Side-chain swaps in a minibinder for a Hymenobacter protein

The target is the T9SS type A sorting domain-containing protein from Hymenobacter elongatus.

Target sequence: MTQPGSTVLATDASAKATQRVLTLYPNPARTVLSVSLTGVDKLATVKVTDVRGSVMSARYLGNGQVDVADLAPGIYVVSVTDAQRTYHQKFVKE

Starting binder sequence: SSFSSSEREILEQLANLLAYLIAEGDEDPEETIELLFDIARDLGVDPRDLYRYFRRRGRIPERYYRVFERLIREYEREERERQ

Folding the sequences together gives this model.
């Protein structure tokens, strides 16, 4: 927090807030899926759907982790919401 | 020019997925269609068949069709260049 001349970088953080990247790992996942959204420490809403758009009962464990152990093998979509918009990304369950 | 019953089931599932993603809030149509193309390929469905099915089924906002068409043209160009 002590970098002089970092004022531009602080305003650059505002620009990054409009284009967040949703990252899921590992992919394929087996039991726990890690979910990361650029610049966000705590996720507000995490949902998992199958390819039909049906919401799964996969449990959010906190700390950016989702329990996917009970999901059948297949393709799933994670939807993550911050204060302003929703982000989507695919993962494969083994 | 009809789809097999298994193809129709997959295509209808992806149409329902798109409807869900739109209803969940703001999203980038280009990123959303790219996601659907990626899933379609993983399920063994040609993205061109996805586009044809959505056109016949309807109920998709017009801005998505424009993106679909552009991405299909890119896909076809890449396939031709491999030959």
């Amino acid at each position: 927090m002590t970098q002089p001349g970092s004022t531009v970088l602080a305003t650059d953080a505002s620009a990054k807030a409009t284009q967040r990247v949703l990252t899921l790992y590992p992919n394929p996942a087996r039991t726990v899926l890690s979910v990361s959204l650029t610049g966000v420490d705590k996720l507000a809403t995490v949902k998992v759907t199958d390819v039909r758009g049906s919401v799964m009962s996969a449990r959010y464990l906190g700390n950016g982790q989702v329990d996917v152990a009970d999901l059948a093998p297949g393709i799933y979509v994670v939807s993550v919401t911050d204060a302003q918009r929703t982000y989507h990304q695919k993962f494969v369950k083994e | 020019s009809s789809f097999s019953s298994s193809e129709r089931e997959i295509l209808e599932q992806l149409a329902n997925l798109l409807a869900y993603l739109i209803a969940e809030g703001d999203e980038d149509p280009e990123e959303t269609i790219e996601l659907l193309f990626d899933i379609a390929r993983d399920l063994g469905v040609d993205p061109r068949d996805l586009y044809r099915y959505f056109r016949r089924r309807g109920r998709i906002p017009e801005r998505y069709y424009r993106v679909f068409e552009r991405l299909i043209r890119e896909y076809e160009r890449e396939e031709r260049e491999r030959q």

All structures and binding changes here are predicted by computation, and none is confirmed by measurement.

1. Does Q13→A, in the binder's first helix, weaken or strengthen its grip on the target? It strengthens the predicted grip, and this design becomes the baseline. Alanine rests against target R52 just as glutamine does, which suggests that a methyl group is enough here and a long polar side chain is unnecessary.

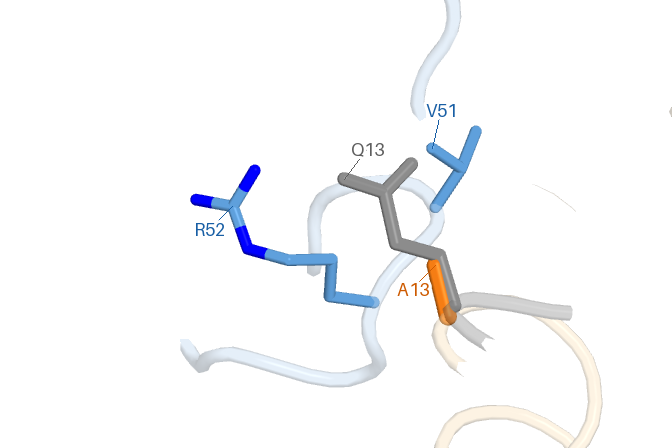
Q13→A beside target V51 and R52, with the old side chain in gray, the new one in orange and target residues in blue. These views use one predicted model apiece and draw its polar contacts as dashes; the text follows the consensus of the predictions, so the two can differ.

2. Is L21→M, also in helix 1, expected to raise or lower affinity? It is expected to do neither, so the baseline keeps leucine. Either hydrophobic side chain lies against target H88. Binder L35 also reaches H88 in this design, without evident benefit.

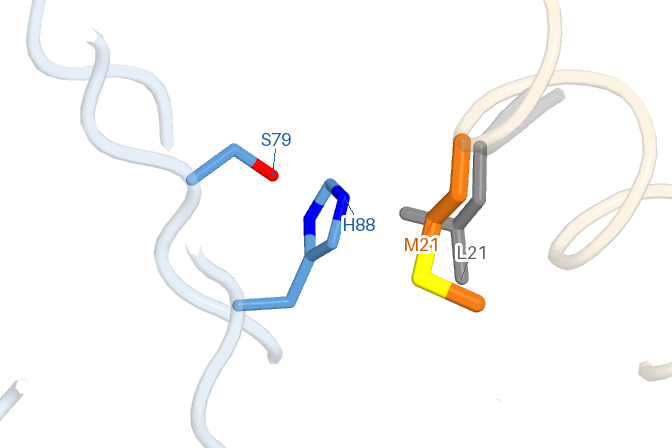
L21→M near target S79 and H88.

3. What is the expected effect of A13→F with E24→Q, both in helix 1? Binding is expected to diminish greatly, and the baseline stands. F13 meets target V51 as well as R52, but Q24 gives up the salt bridge to target K47 and the backbone hydrogen bond to T86. Binder L17 and I39 also lose touch with target G53 and I75, respectively. The added bulk, the lost charge or both could be responsible.

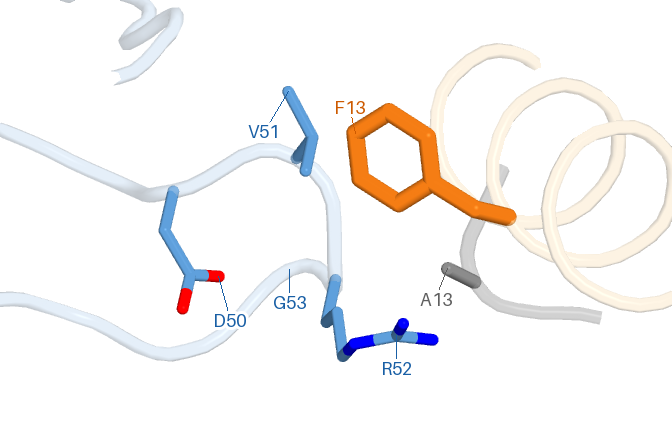
A13→F beside target D50, V51, R52 and G53.

4. Is I39→Q, in helix 2, worth making if my goal is tighter binding? No, it is predicted to bind far worse, so isoleucine stays. I39 nestles against target V51 and I75, whereas the variant has no reliable bound position. A polar amide probably suits this hydrophobic patch poorly.

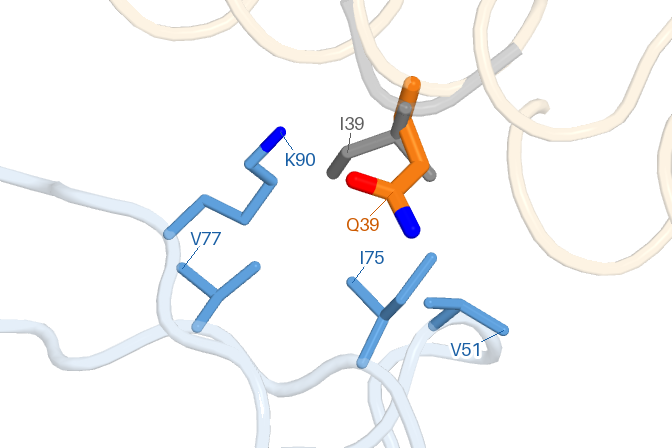
I39→Q laid onto the baseline's pose, with target V51, I75, V77 and K90.

5. So if I introduce Y20→K in helix 1, does binding go down? Yes, predicted binding drops sharply, and the swap is set aside. Tyrosine covers target T49, G53 and V55, while lysine only grazes G53, suggesting that a flexible charged chain cannot replace a broad ring. Binder L35 picks up target Q89, but binder L17 leaves target G53 and binder D38 loses its salt bridge to target K90.

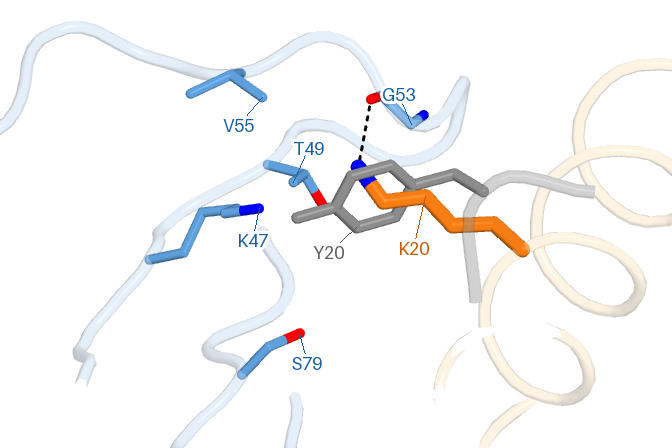
Y20→K near target K47, T49, G53 and V55.

6. Do Y20→K, E24→S, E27→Q and L35→P together loosen or tighten the grip? They loosen the modelled grip greatly, and none is kept. The original residues touch target T49, K47, R85 and K90, among others, and the variant cannot be placed with confidence. Y20→K is already damaging alone, while serine cannot form a salt bridge and proline may distort helix 2.

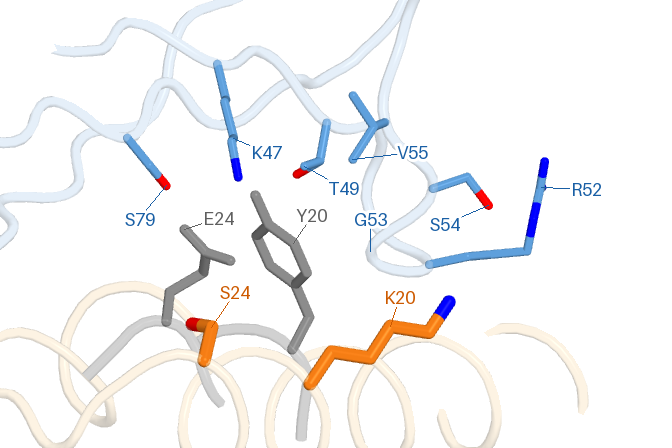
Y20→K and E24→S laid onto the baseline's pose, with target K47, T49, G53 and V55.

7. Are Y20→L, L21→T, T32→S and D38→Q expected to enhance or reduce affinity? They are expected to reduce it severely, leaving the baseline unchanged. No dependable complex emerges. Possible causes include removing the ring over target G53, shrinking the side chain against target H88 and neutralizing a partner of target K90. Binder T32 only skims H88 to begin with.

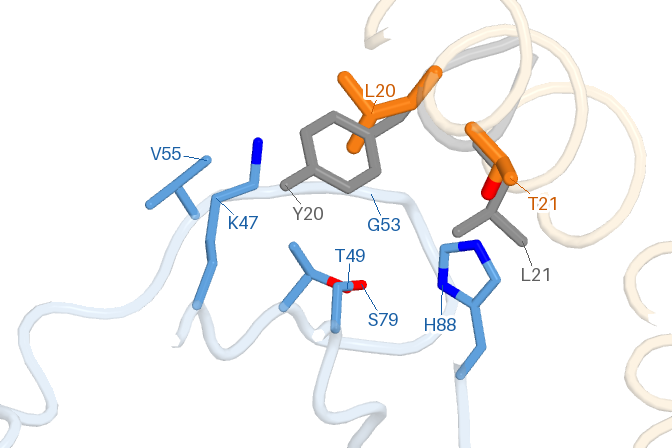
Y20→L and L21→T near target T49, G53, V55 and H88.

8. In short, what should L17→Y, L21→Q, E24→L and E27→D do to binding? They are predicted to diminish it greatly and are not adopted. The variant's placement is uncertain. Binder L17 normally fits against target V51, G53 and V77, where tyrosine may be too large, and leucine at 24 cannot pair with the charge of target K47. No single swap can be blamed.

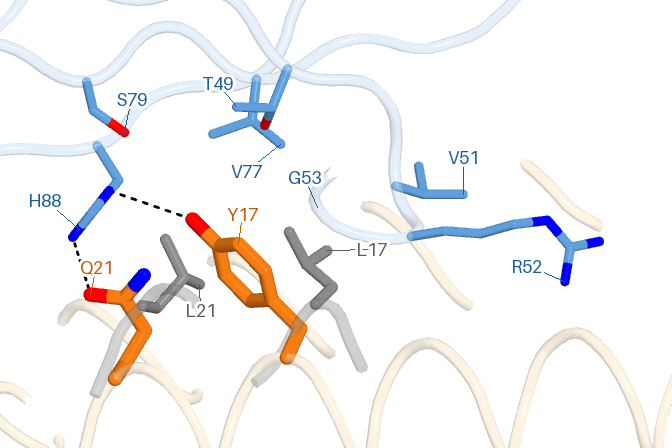
L17→Y and L21→Q near target V51, G53, V77 and H88.

9. Is a design with L21→M and E27→D worth synthesizing for tighter binding? Likely yes: it is predicted to bind better and becomes the baseline. M21 stays against target H88. In the binder's loop, the shorter D27 eases off target R85, while neighboring D26 gains a hydrogen bond from backbone to backbone with target T86. Binder L35 adds contacts with target H88 and Q89. Since L21→M alone is neutral, the gain seems to need E27→D, perhaps to let the loop settle along the target strand, though the swaps may cooperate.

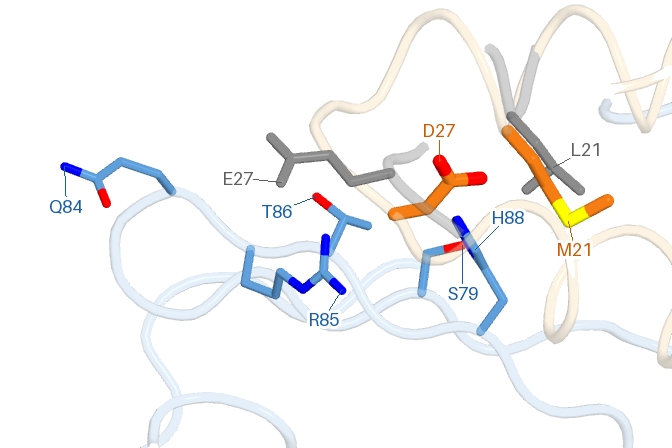
L21→M and E27→D near target R85, T86 and H88.

10. If I now introduce N16→S, A19→L, D26→A and P47→L, does binding fall? Yes, computed binding falls, and the baseline holds. Binder S16 sits more firmly on target R52, but A26 loses the backbone bond to target T86 and merely brushes H88. That loss is a plausible cause, although binder positions 19 and 47, which lack steady target contacts, could act indirectly.

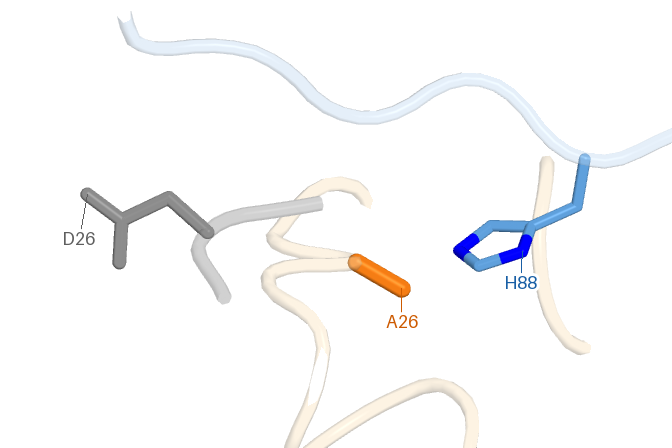
D26→A near target H88, with the old binder laid onto the new pose.

11. Would L17→I, D26→E, E31→Q and L43→A weaken or strengthen the grip? They weaken the predicted grip severely and are discarded. With no trustworthy pose, the cause is unclear. Isoleucine's different branching may fit target V51 and V77 poorly, alanine offers less surface to target I75, and glutamate may unsettle the loop beside target T86.

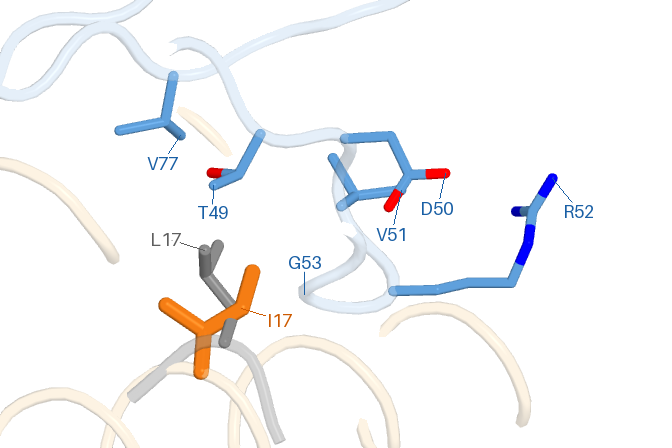
L17→I beside target V51, R52, G53 and V77.

12. Is F68→L, in helix 4, expected to be affinity-enhancing or affinity-reducing? It is expected to be neither, and the baseline keeps phenylalanine. Neither residue has a lasting contact with the target, and the binder apparently tolerates a smaller hydrophobic side chain here.

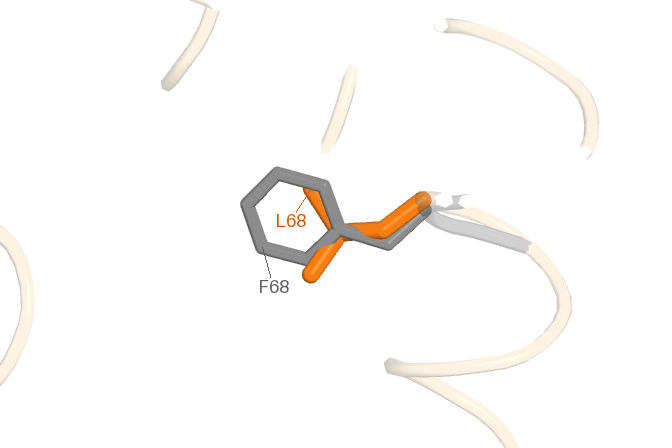
F68→L, with no target residue close enough to be drawn.

13. What effect is expected from Y20→H, D26→E, D28→A and L35→A? Binding is expected to be much weaker, so none carries forward. The bound arrangement is unresolved. Binder L35 spans target H88, Q89 and K90 in the baseline, a reach alanine is unlikely to match, and histidine offers target T49 and G53 a smaller, more polar ring. The loop swaps may contribute too.

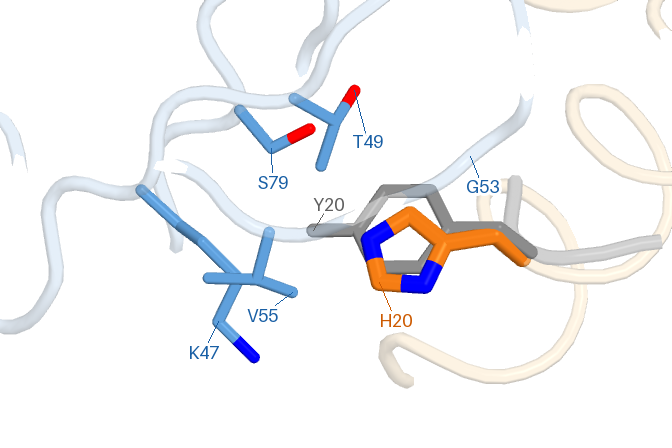
Y20→H near target K47, T49, G53 and V55.

14. Are D27→M, L35→E, I39→M and D42→E worth combining for a tighter binder? No, predicted binding is far worse, and the baseline remains. No convincing pose is found. Binder L35, I39 and D42 form a face of helix 2 against target V51, I75 and K90. Putting a charge at 35 while reshaping the other two may spoil that fit.

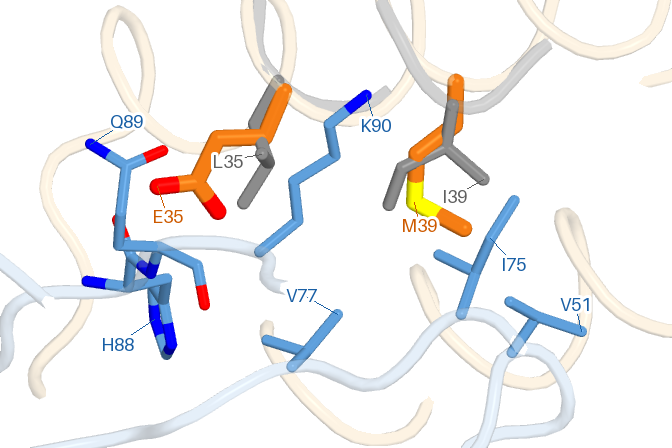
I39→M and L35→E laid onto the baseline's pose, with target V51, I75, H88 and K90.

15. So with N16→S and R57→Q, does binding go down? No, predicted binding holds steady, and the baseline is unchanged. Serine in helix 1 touches target R52 as lightly as asparagine does, and position 57 in helix 3 has no steady target contact. Binder L17 gains a backbone hydrogen bond with R52, to no clear advantage.

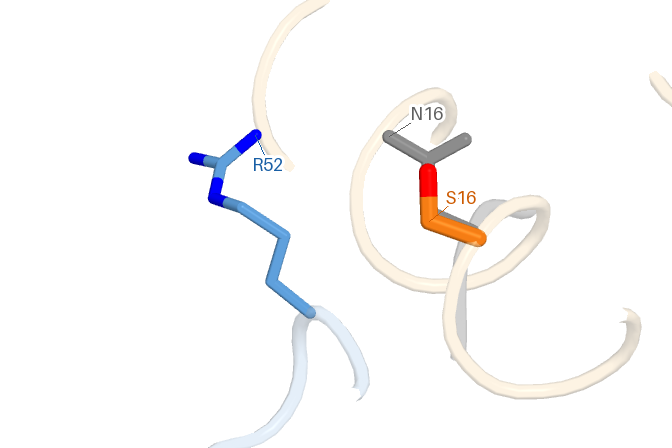
N16→S beside target R52.

16. Does N16→S alone weaken or strengthen the grip? Neither: the modelled grip is essentially unchanged, and the swap is not taken up here. The backbone bond between binder L17 and target R52 appears again, binder E24 meets target H88, and binder G25 makes a backbone hydrogen bond to target T86. Extra contacts evidently need not improve predicted binding.

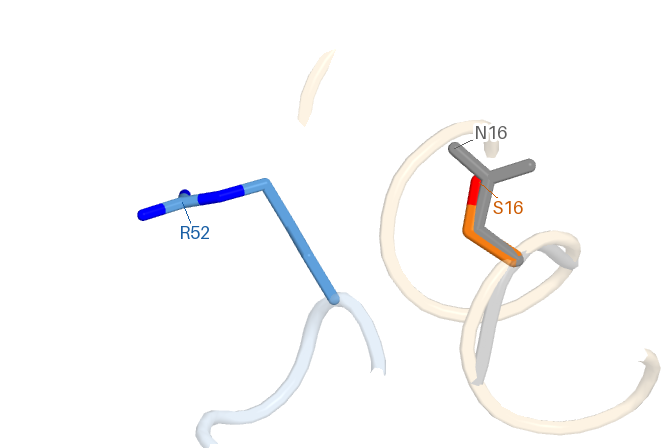
N16→S with target R52.

17. Should I expect A13→W, Y20→Q, M21→S and D38→Y to raise or lower affinity? They are expected to lower it greatly, and the baseline stays. The variant finds no well-defined position. Tryptophan may crowd target R52, glutamine and serine offer less nonpolar surface to target T49 and H88, and tyrosine cannot keep the salt bridge to target K90.

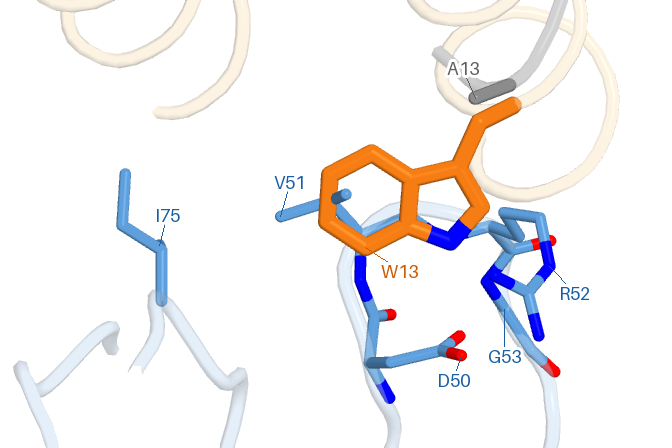
A13→W laid onto the baseline's pose, with target D50, V51, R52 and G53.

18. Briefly, what is the expected effect of N16→S, Y20→F, P47→A and V67→A? They are expected to enhance binding, and all four enter the baseline. F20 keeps tyrosine's contacts with target T49 and G53 and extends to K47 and V55. Binder S16 settles on target R52, binder L17 bonds to that residue's backbone, and binder E24 lies against target K47. Binder positions 47 and 67 remain off the interface. Since N16→S alone is neutral, removing the ring's hydroxyl is a plausible explanation, but no design isolates it.

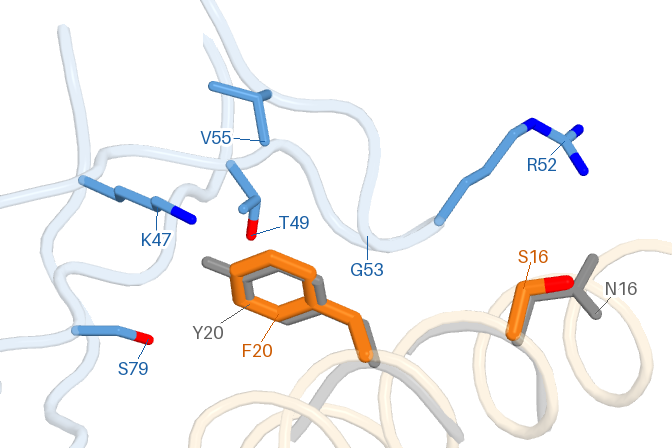
Y20→F and N16→S near target K47, T49, R52, G53 and V55.

19. Is a design with S16→G, A19→L, D26→A and R57→Q worth making for tighter binding? No, it is predicted to bind worse and is not kept. G16 only skims target R52 and G53, and A26 again loses the backbone bond to target T86. Binder L35 leaves target Q89, though binder D38 gains contact with target K90. Aspartate at 26 may help shape the loop, but this design and design 10 also share A19→L, so the cause stays open.

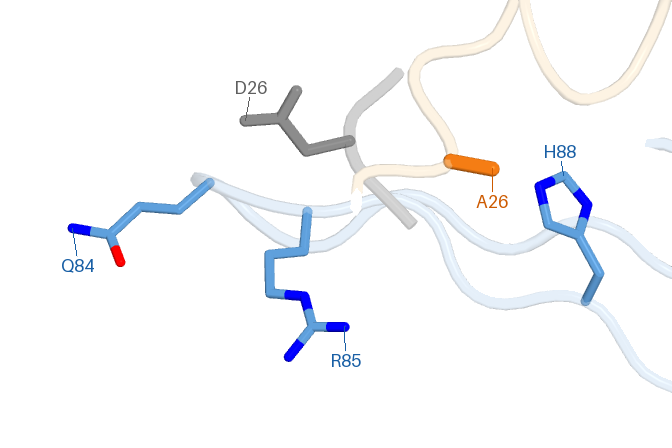
D26→A near target Q84, R85 and H88.

The best overall is design 18, which carries Q13→A, N16→S, Y20→F, L21→M, E27→D, P47→A and V67→A. It is predicted to bind far better than the starting binder, and its interface is modelled with confidence.

Final binder sequence: SSFSSSEREILEALASLLAFMIAEGDDDPEETIELLFDIARDLGVDARDLYRYFRRRGRIPERYYRAFERLIREYEREERERQ

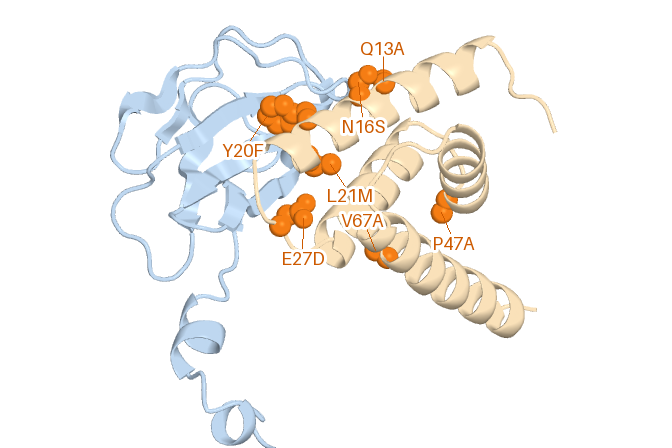
The whole final complex, with the target in pale blue, the binder in pale orange and side chains that differ from the start as orange spheres.

What does this target want from a binder? The predictions favor two helices that lay hydrophobic side chains across its strands and the V51 to V55 loop. On helix 1, that means a small alanine at 13 against target R52, leucine at 17 against V51 and V77, phenylalanine or tyrosine at 20 over T49 and G53, and leucine or methionine at 21 against H88. On helix 2, binder L35 covers target H88 to K90, while binder I39 and L43 cover target V51 and I75.

Around this core, the favored designs keep acids facing lysines: binder E24 with target K47, and binder D38 and D42 with target K90. The best also has aspartates at loop positions 26 and 27, with the backbone of D26 bonded to target T86. These acidic positions are only changed alongside others, so their individual importance is less certain.

The predictions argue most directly against lysine at binder position 20 and glutamine at 39, suggesting that this core should stay nonpolar. More tentatively, they disfavor bulky rings at 13 or 17, replacing leucine at 35, neutralizing the salt bridges and disturbing the loop at 26.